# Mutating an antibody Fv against a Corynebacterium HNH domain-containing protein

The target is an HNH domain-containing protein from Corynebacterium, possibly a single domain of it.

Target sequence: MGRRKKMPVEVARVVGDRAAGRCEAMVFPVCTGGAEQLHHRKYRSRGGEHTVTNLVFICKACHDWAHAHPKESAEIGLSVHTWQEPGEVPVAYRGRPAVLDDAGGVTYSIMEG

Starting Fv, numbered sequentially along each chain: VH: QVQLQESGPGLVKPSETLSLTCTVSGFDISEISVHWVRQAPGKGLEWLGVILLKRFTIYNTPFTSRLTISVDTSKNQFSLKLSSVTAADTAVYYCARRESGPFQHWGQGTLVTVSS VL: EIVLTQSPDFQSVTPKEKVTITCRASQSVGTNLHWYQQKPDQSPKLLIKHASTLMSGIPSRFSGSGSGTDFTLTINSLEAEDAATYYCQQSFRSIKTFGQGTKLEIK

This is the structural model for those sequences.
């Protein structure tokens, strides 16, 4: 692995505020509810960065599930391919498809509505 | 090499629907998305919206009731439809792809004039 | 919506002068602010990404600075080919916005 940058304090704060103590994945039926671990959607080994769009704050069970189910994780956006922008890959955000932005915003599609 | 090319009718009558396509090459449109941006003559750039991957759409607020963006992966095309057009919709329409944040790749643009 | 306001709207400039264009965001965008150059009848061209990162192939006379709400594009020793319209653009929110543009002309 190449050299790693430290998690910026401001990024961790924004992600924490967005999560508000609740798991951001809520993978049914494994979720235990709490925000416990910061998960990089694009792995750091694949060039994933410490950004608000690349991070979700999830419970250990959802985190373990995401690593154990790489195909399903990619389908719901919990993992992101090396060629993709995390802010342009929808994620199943607490059971609803959403797009994350660097402001800590969560956007649901209006036209899917 | 990334390439984007817009195509469309050139002229559209008021109240009708404007339809455009963006044909792409050099990347997999099932995995990377393209945005639509327009520019009225002599005016600035205006972001219209995007369809992310399959069917997740985000539209700029003024266009939520009139804009439809879609993708046809078998044709390597993104499409834009804007209904109920007026003269205010006369513009050069661009498709553009983000890379590491900004729009690094742009099509050449296609002019659409809304006139009787 | 994040509104980006550029200043000036228009400037007529003598070659070799230093030119400064500002972009003010209605709320903080961190460093997610980019600069484009657009010449007549051409597509926009990315000059600077993330406030200060000069794109490959862009002359070193271009530079950018700022964070939060206040950003500056600087052209040191303007060349005739730099006559164009310049736009800032934020990618901080899902809805992207551009500044209104700054047109530079050569005297």
């Amino acid at each position: 692995m190449g050299r790693r940058k430290k998690m910026p304090v401001e990024v961790a704060r924004v992600v924490g505020d967005r999560a508000a103590g609740r798991c951001e994945a809520m993978v049914f039926p494994v979720c235990t509810g709490g925000a416990e671990q910061l998960h990089h959607r694009k792995y750091r080994s694949r060039g994933g960065e410490h950004t608000v769009t690349n991070l979700v704050f999830i419970c250990k069970a959802c985190h373990d599930w995401a690593h154990a189910h790489p195909k399903e994780s990619a389908e719901i956006g919990l993992s992101v391919h090396t060629w993709q922008e995390p802010g342009e890959v929808p994620v199943a955000y607490r059971g609803r498809p959403a797009v994350l932005d660097d402001a800590g915003g969560v956007t649901y599609s209006i036209m899917e509505g | 090499q990334v390439q984007l090319q817009e195509s469309g009718p050139g002229l559209v009558k008021p109240s009708e629907t404007l339809s455009l396509t963006c044909t792409v090459s050099g990347f997999d449109i099932s995995e990377i998305s393209v945005h639509w941006v327009r520019q009225a003559p002599g005016k600035g750039l205006e972001w219209l919206g995007v369809i992310l991957l399959k069917r997740f759409t985000i539209y700029n607020t003024p266009f939520t009731s009139r804009l439809t963006i879609s993708v046809d992966t078998s044709k390597n095309q993104f499409s834009l439809k804007l209904s109920s057009v007026t003269a205010a919709d006369t513009a050069v329409y661009y498709c553009a792809r983000r890379e590491s944040g900004p729009f690094q790749h742009w099509g050449q643009g296609t002019l659409v004039t809304v006139s009787s | 919506e994040i509104v980006l306001t550029q200043s000036p709207d228009f400037q007529s400039v003598t070659p070799k002068e230093k030119v400064t264009i500002t972009c003010r965001a209605s709320q903080s965008v961190g460093t997610n602010l980019h600069w484009y150059q657009q010449k007549p009848d051409q597509s926009p061209k990315l000059l600077i990404k993330h406030a200060s990162t000069l794109m490959s192939g862009i002359p070193s006379r271009f530079s950018g600075s700022g964070s939060g709400t206040d950003f500056t594009l600087t052209i040191n020793s303007l060349e005739a080919e730099d006559a164009a319209t310049y736009y800032c653009q934020q990618s901080f929110r899902s809805i992207k916005t551009f500044g209104q543009g700054t047109k530079l002309e050569i005297k």

All structures and outcomes here come from computed predictions rather than measurements.

## CDR-L3 and CDR-H2

Round 1: VL F92→H yields a binder predicted to be tighter, and it becomes the baseline. Both rings rest against target D102 and A103, but histidine adds a backbone-to-backbone hydrogen bond with A103 to the existing one with D102. A smaller, polar ring may settle more comfortably beside this acidic loop.

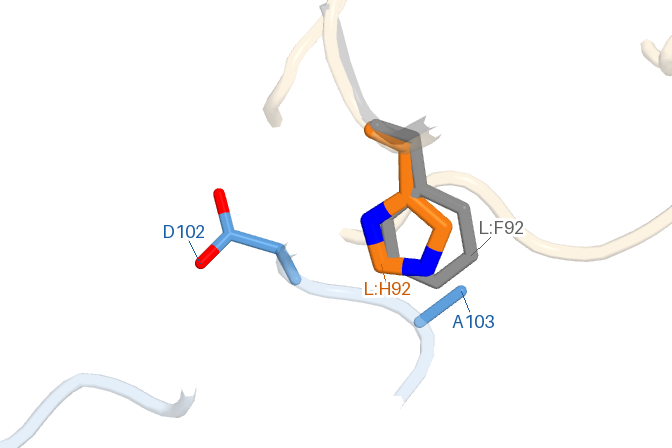
VL F92→H, with the old side chain gray, the new one orange, and target D102 and A103 blue. Dashes in these pictures mark polar contacts in a single prediction; the description keeps to bonds found in a majority of the models.

Round 2: for variant VH R55→Y, predicted affinity roughly matches the baseline, so the mutation is not kept. Arginine only grazes target E75, P90 and M111. Tyrosine sits against P90, for no apparent gain.

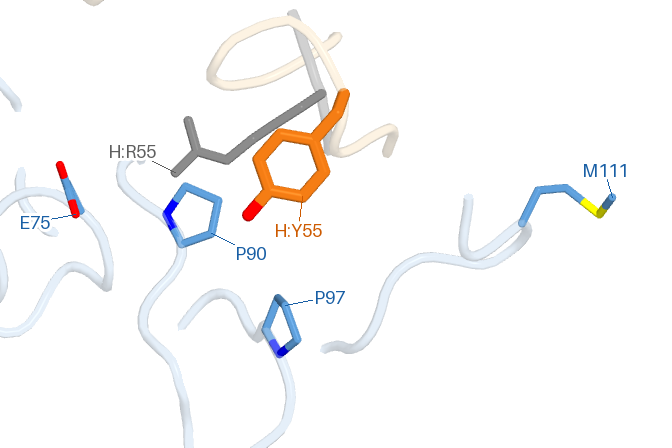
VH R55→Y with target E75, P90, P97 and M111.

Round 3: the expectation is that VH T57→I leaves binding about unchanged. A hydrogen bond to the backbone of target M111 gives way to nonpolar contact with that residue, plausibly an even trade.

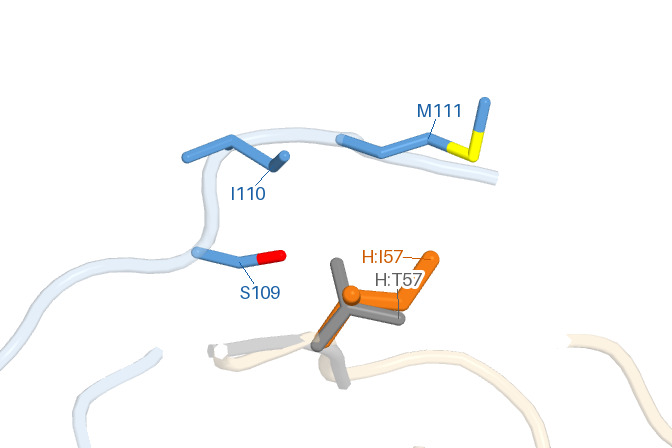
VH T57→I with target S109, I110 and M111.

Round 4: with VH F56→S, the modelled Fv appears to bind about as tightly. Phenylalanine covers target P90, P97, A98, V99, Y108 and S109, whereas serine just reaches S109. VH I58 and R98 also lose packing against target V99 and E88, respectively. New contacts may compensate, as VH F27 and R97 engage target W83 and VH S33 meets target E88.

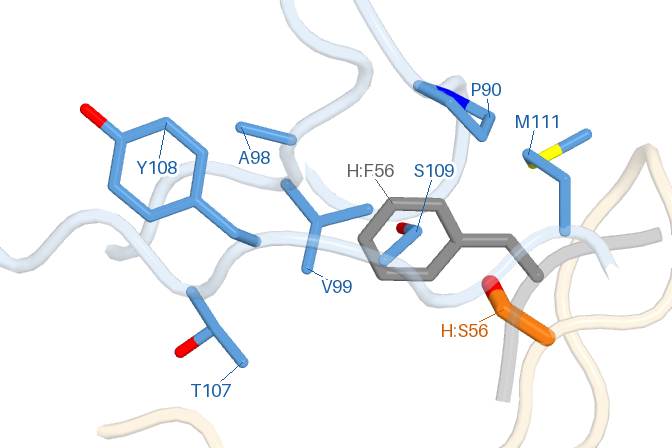
VH F56→S with target P90, A98, V99, Y108 and S109.

## The heavy-chain loops around target E88 and P90

Round 5: VH R98→Y yields a binder predicted to be roughly equivalent to the baseline. The salt bridge to target E88 goes, but the ring lies against E85 and E88. VH S33 and S100 gain hydrogen bonds to target E88 and E85, respectively, perhaps offsetting both this loss and those at VH E31 and L52.

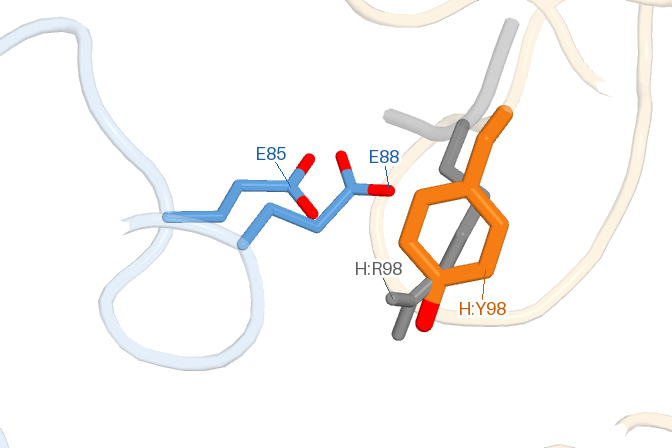
VH R98→Y with target E85 and E88.

Round 6: variant VH R55→H has a computed affinity about level with the baseline. Histidine makes no lasting target contact, which suggests that arginine's glancing contacts contribute little.

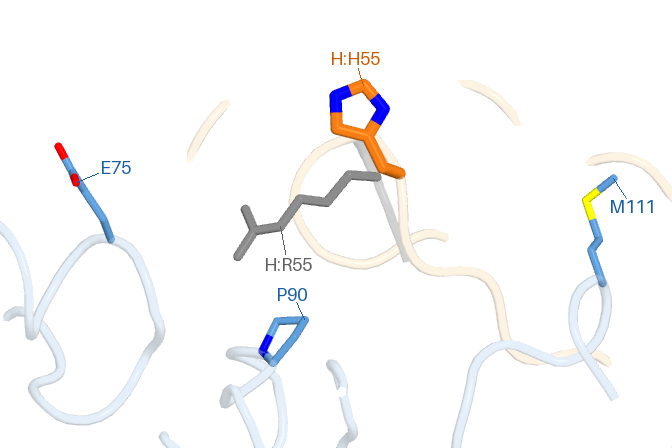
VH R55→H with target E75, P90 and M111.

Round 7: the prediction is that VH F56→W + VH R98→K weakens binding greatly, so the baseline stays. Tryptophan retains target P90, P97 and S109 but loses the strand residues A98, V99 and Y108. Lysine preserves the salt bridge to target E88. The bulkier ring may fit poorly, or lysine may be a poor substitute for arginine's broad charged group, but neither mutation is tested alone.

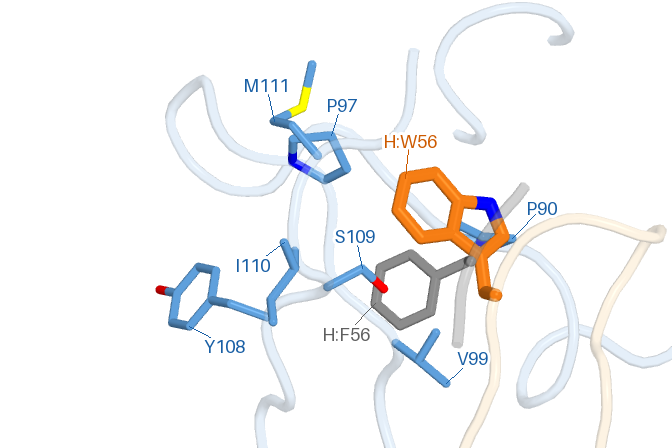
VH F56→W with target P90, P97, V99, Y108 and S109.

Round 8: with VH S33→H, the Fv is predicted to bind about as tightly. Serine hardly reaches target E88, while histidine presses against it and forms a hydrogen bond. VH L52 loses contact with target V99, which may cancel the benefit.

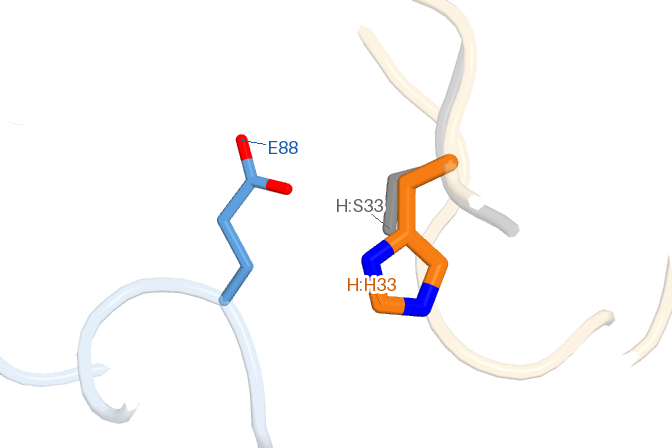
VH S33→H with target E88.

Round 9: VH S33→A + VH S100→D yields a binder modelled as comparable to the baseline. Alanine, like serine, only brushes target E88. VH position 100 bonds to target E85 through its backbone, which probably explains why an acidic side chain is tolerated beside a glutamate.

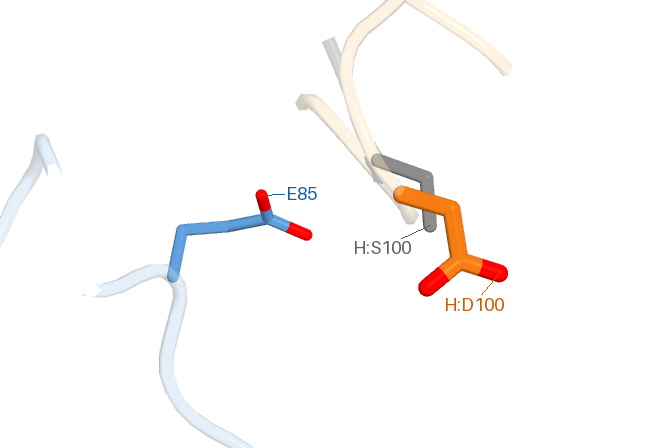
VH S100→D with target E85.

## Target V99 to A103 and the surrounding surface

Round 10: for variant VH F56→T + VL R93→H, predicted affinity stays near the baseline. Threonine replaces broad aromatic packing with a hydrogen bond to target S109, and histidine leaves target A103 to skim D101. VH I58 also loses target V99. New packing of VH R98 against target E85 and VL S94 against target D101 may make up the difference.

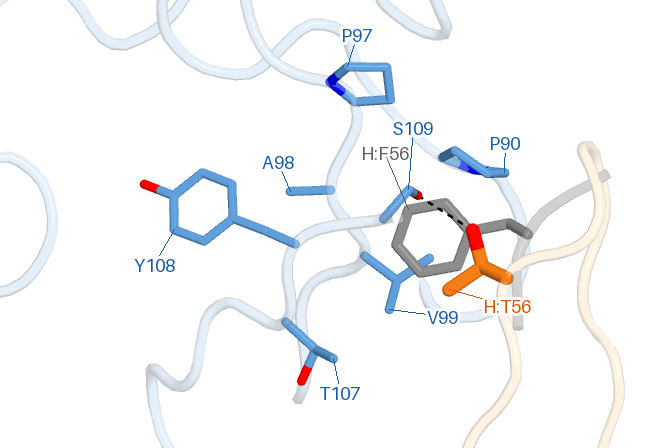
VH F56→T with target P90, V99, Y108 and S109.

Round 11: VH E31→Y + VL H92→V is expected to weaken binding. Tyrosine gives up glutamate's hydrogen bond to target W83 and lies against H81 and Q84. Valine still touches target D102 and A103 but lacks the backbone bond to A103, and VL S94 loses its backbone bond to target D101. Either site could account for the drop.

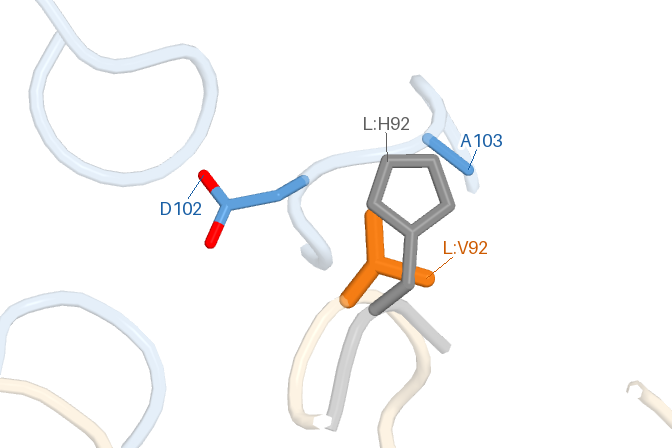
VL H92→V with target D102 and A103.

Round 12: with VL R93→L, modelled binding appears about as tight. Arginine rests on target A103, whereas leucine only grazes D101 and A103, and VH F56 and I58 shed some packing. VL H92 also loses its backbone bond to target A103, so that bond alone is unlikely to explain rounds 1 and 11.

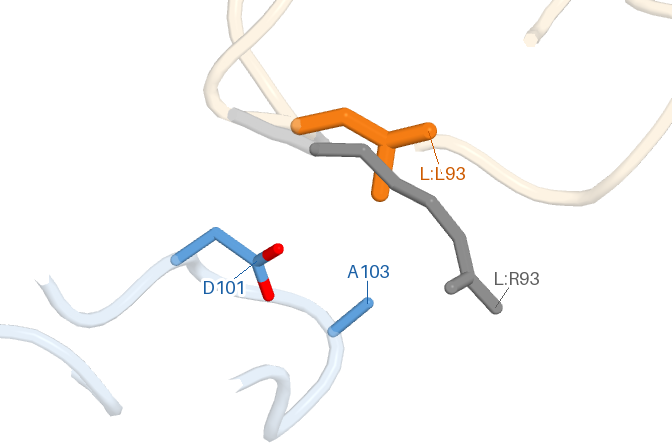
VL R93→L with target D101 and A103.

Round 13: VL S94→I yields a binder predicted to be tighter, and it joins VL H92 in the baseline. The backbone bond to target D101 survives, and the branched side chain now reaches target V99, while VH I58 loses contact with it. Covering this nonpolar strand residue from the light chain is the likely benefit.

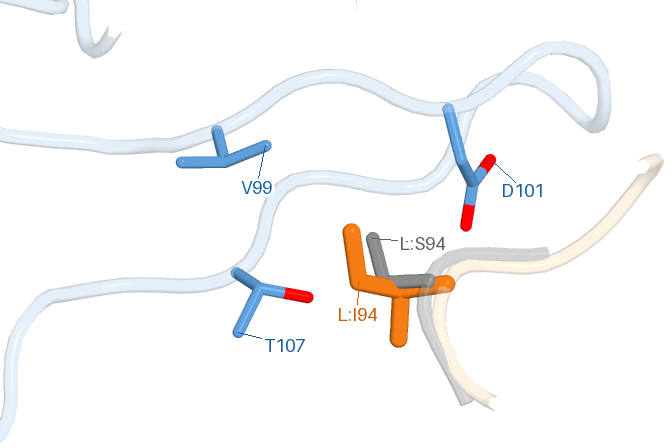
VL S94→I with target V99, D101 and T107.

## CDR-H3 and CDR-H2

Round 14: variant VH R97→K + VH E99→S about matches the new baseline in predicted affinity. Lysine drops arginine's faint contact with target W83, and serine skims target E85 much as glutamate does. Neither original side chain seems to contribute much in this baseline.

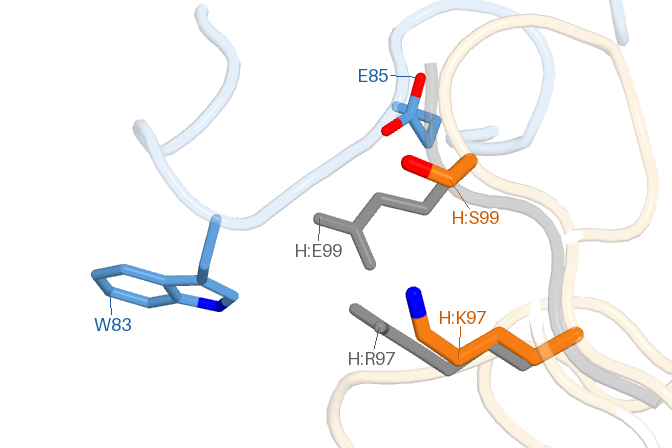
VH R97→K + VH E99→S with target W83 and E85.

Round 15: the prediction is that VH R98→H weakens binding. Histidine, shorter and mostly neutral, replaces the salt bridge to target E88 with a hydrogen bond, and VL I94 loses target V99. Charge alone is an unlikely explanation, since tyrosine is tolerated in round 5, albeit on an earlier baseline. Histidine's lack of packing against target E85, or the lost V99 contact, may matter too.

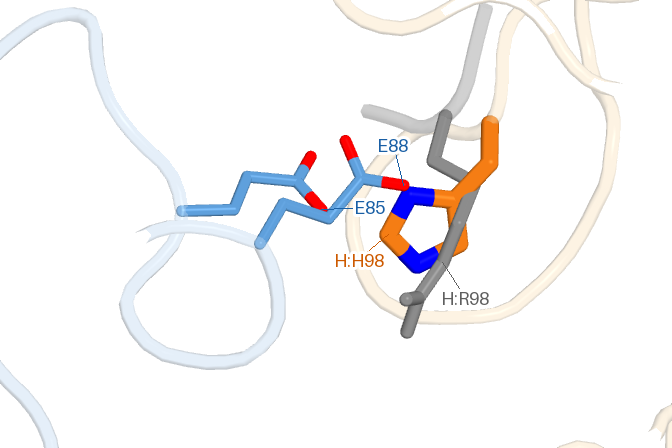
VH R98→H with target E85 and E88.

Round 16: with VH L53→P + VH F56→M, the modelled Fv appears to bind more tightly, and both mutations enter the baseline. Proline keeps target P90 and releases V89. Methionine retains most of phenylalanine's footprint, exchanging target P97 for the strand residue T107. Hydrogen bonds also appear from the VH E31 backbone to target Q84 and from VH R97 to the target W83 backbone. Proline may stiffen the loop while flexible methionine follows the strands, but their contributions cannot be separated.

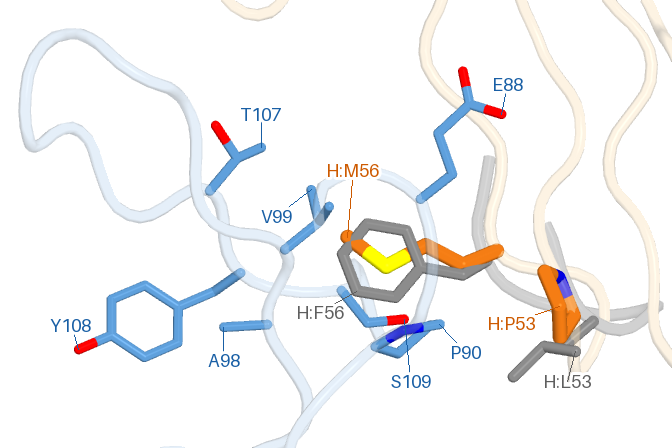
VH L53→P + VH F56→M with target P90, A98, V99, T107 and Y108.

Round 17: VH S100→T yields a binder predicted to be about equivalent, so serine stays. The backbone bond to target E85 persists, as it does with aspartate in round 9.

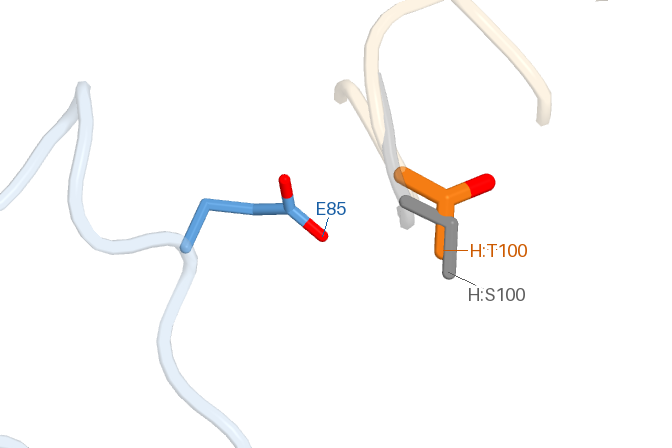
VH S100→T with target E85.

## The whole interface

The best design is the round 16 baseline, carrying VH L53→P + VH F56→M + VL F92→H + VL S94→I. It is predicted to bind far better than the starting Fv, and its interface is modelled with confidence.

Final Fv: VH: QVQLQESGPGLVKPSETLSLTCTVSGFDISEISVHWVRQAPGKGLEWLGVILPKRMTIYNTPFTSRLTISVDTSKNQFSLKLSSVTAADTAVYYCARRESGPFQHWGQGTLVTVSS VL: EIVLTQSPDFQSVTPKEKVTITCRASQSVGTNLHWYQQKPDQSPKLLIKHASTLMSGIPSRFSGSGSGTDFTLTINSLEAEDAATYYCQQSHRIIKTFGQGTKLEIK

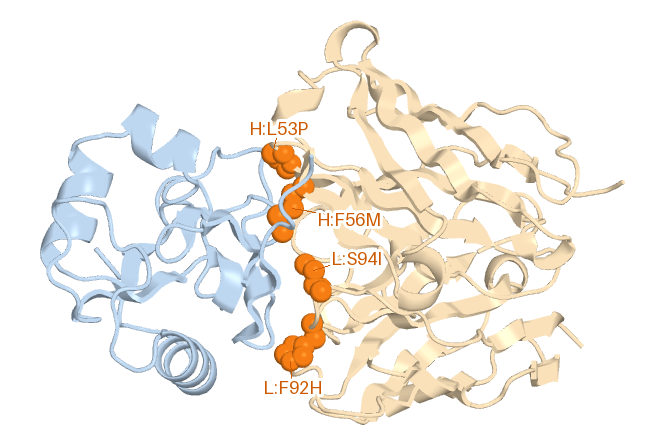
The final complex, with the target pale blue, the Fv pale orange, and side chains that differ from the start as orange spheres.

Along the target loop from W83 to E88, the predictions favor polar partners. VH E31 and R97 hydrogen-bond to target W83, and the backbones of VH S100 and G101 meet target E85. VH S33, H35 and R98 surround target E88. Arginine suits VH 98, with tyrosine a tolerated alternative.

Over target P90 and the strands bearing V99 and Y108, they favor medium-sized nonpolar side chains: VH L52, the VH P53 and M56 pair, and VL I94. Beside target D102 and A103, they prefer histidine to phenylalanine at VL 92.

The mutations tried at VH 33, 55, 57 and 100 and at VL 93 make little predicted difference, even when they add a contact. What the predictions advise against is VH R98→H, the pair VH E31→Y + VL H92→V and, most strongly, the pair VH F56→W + VH R98→K.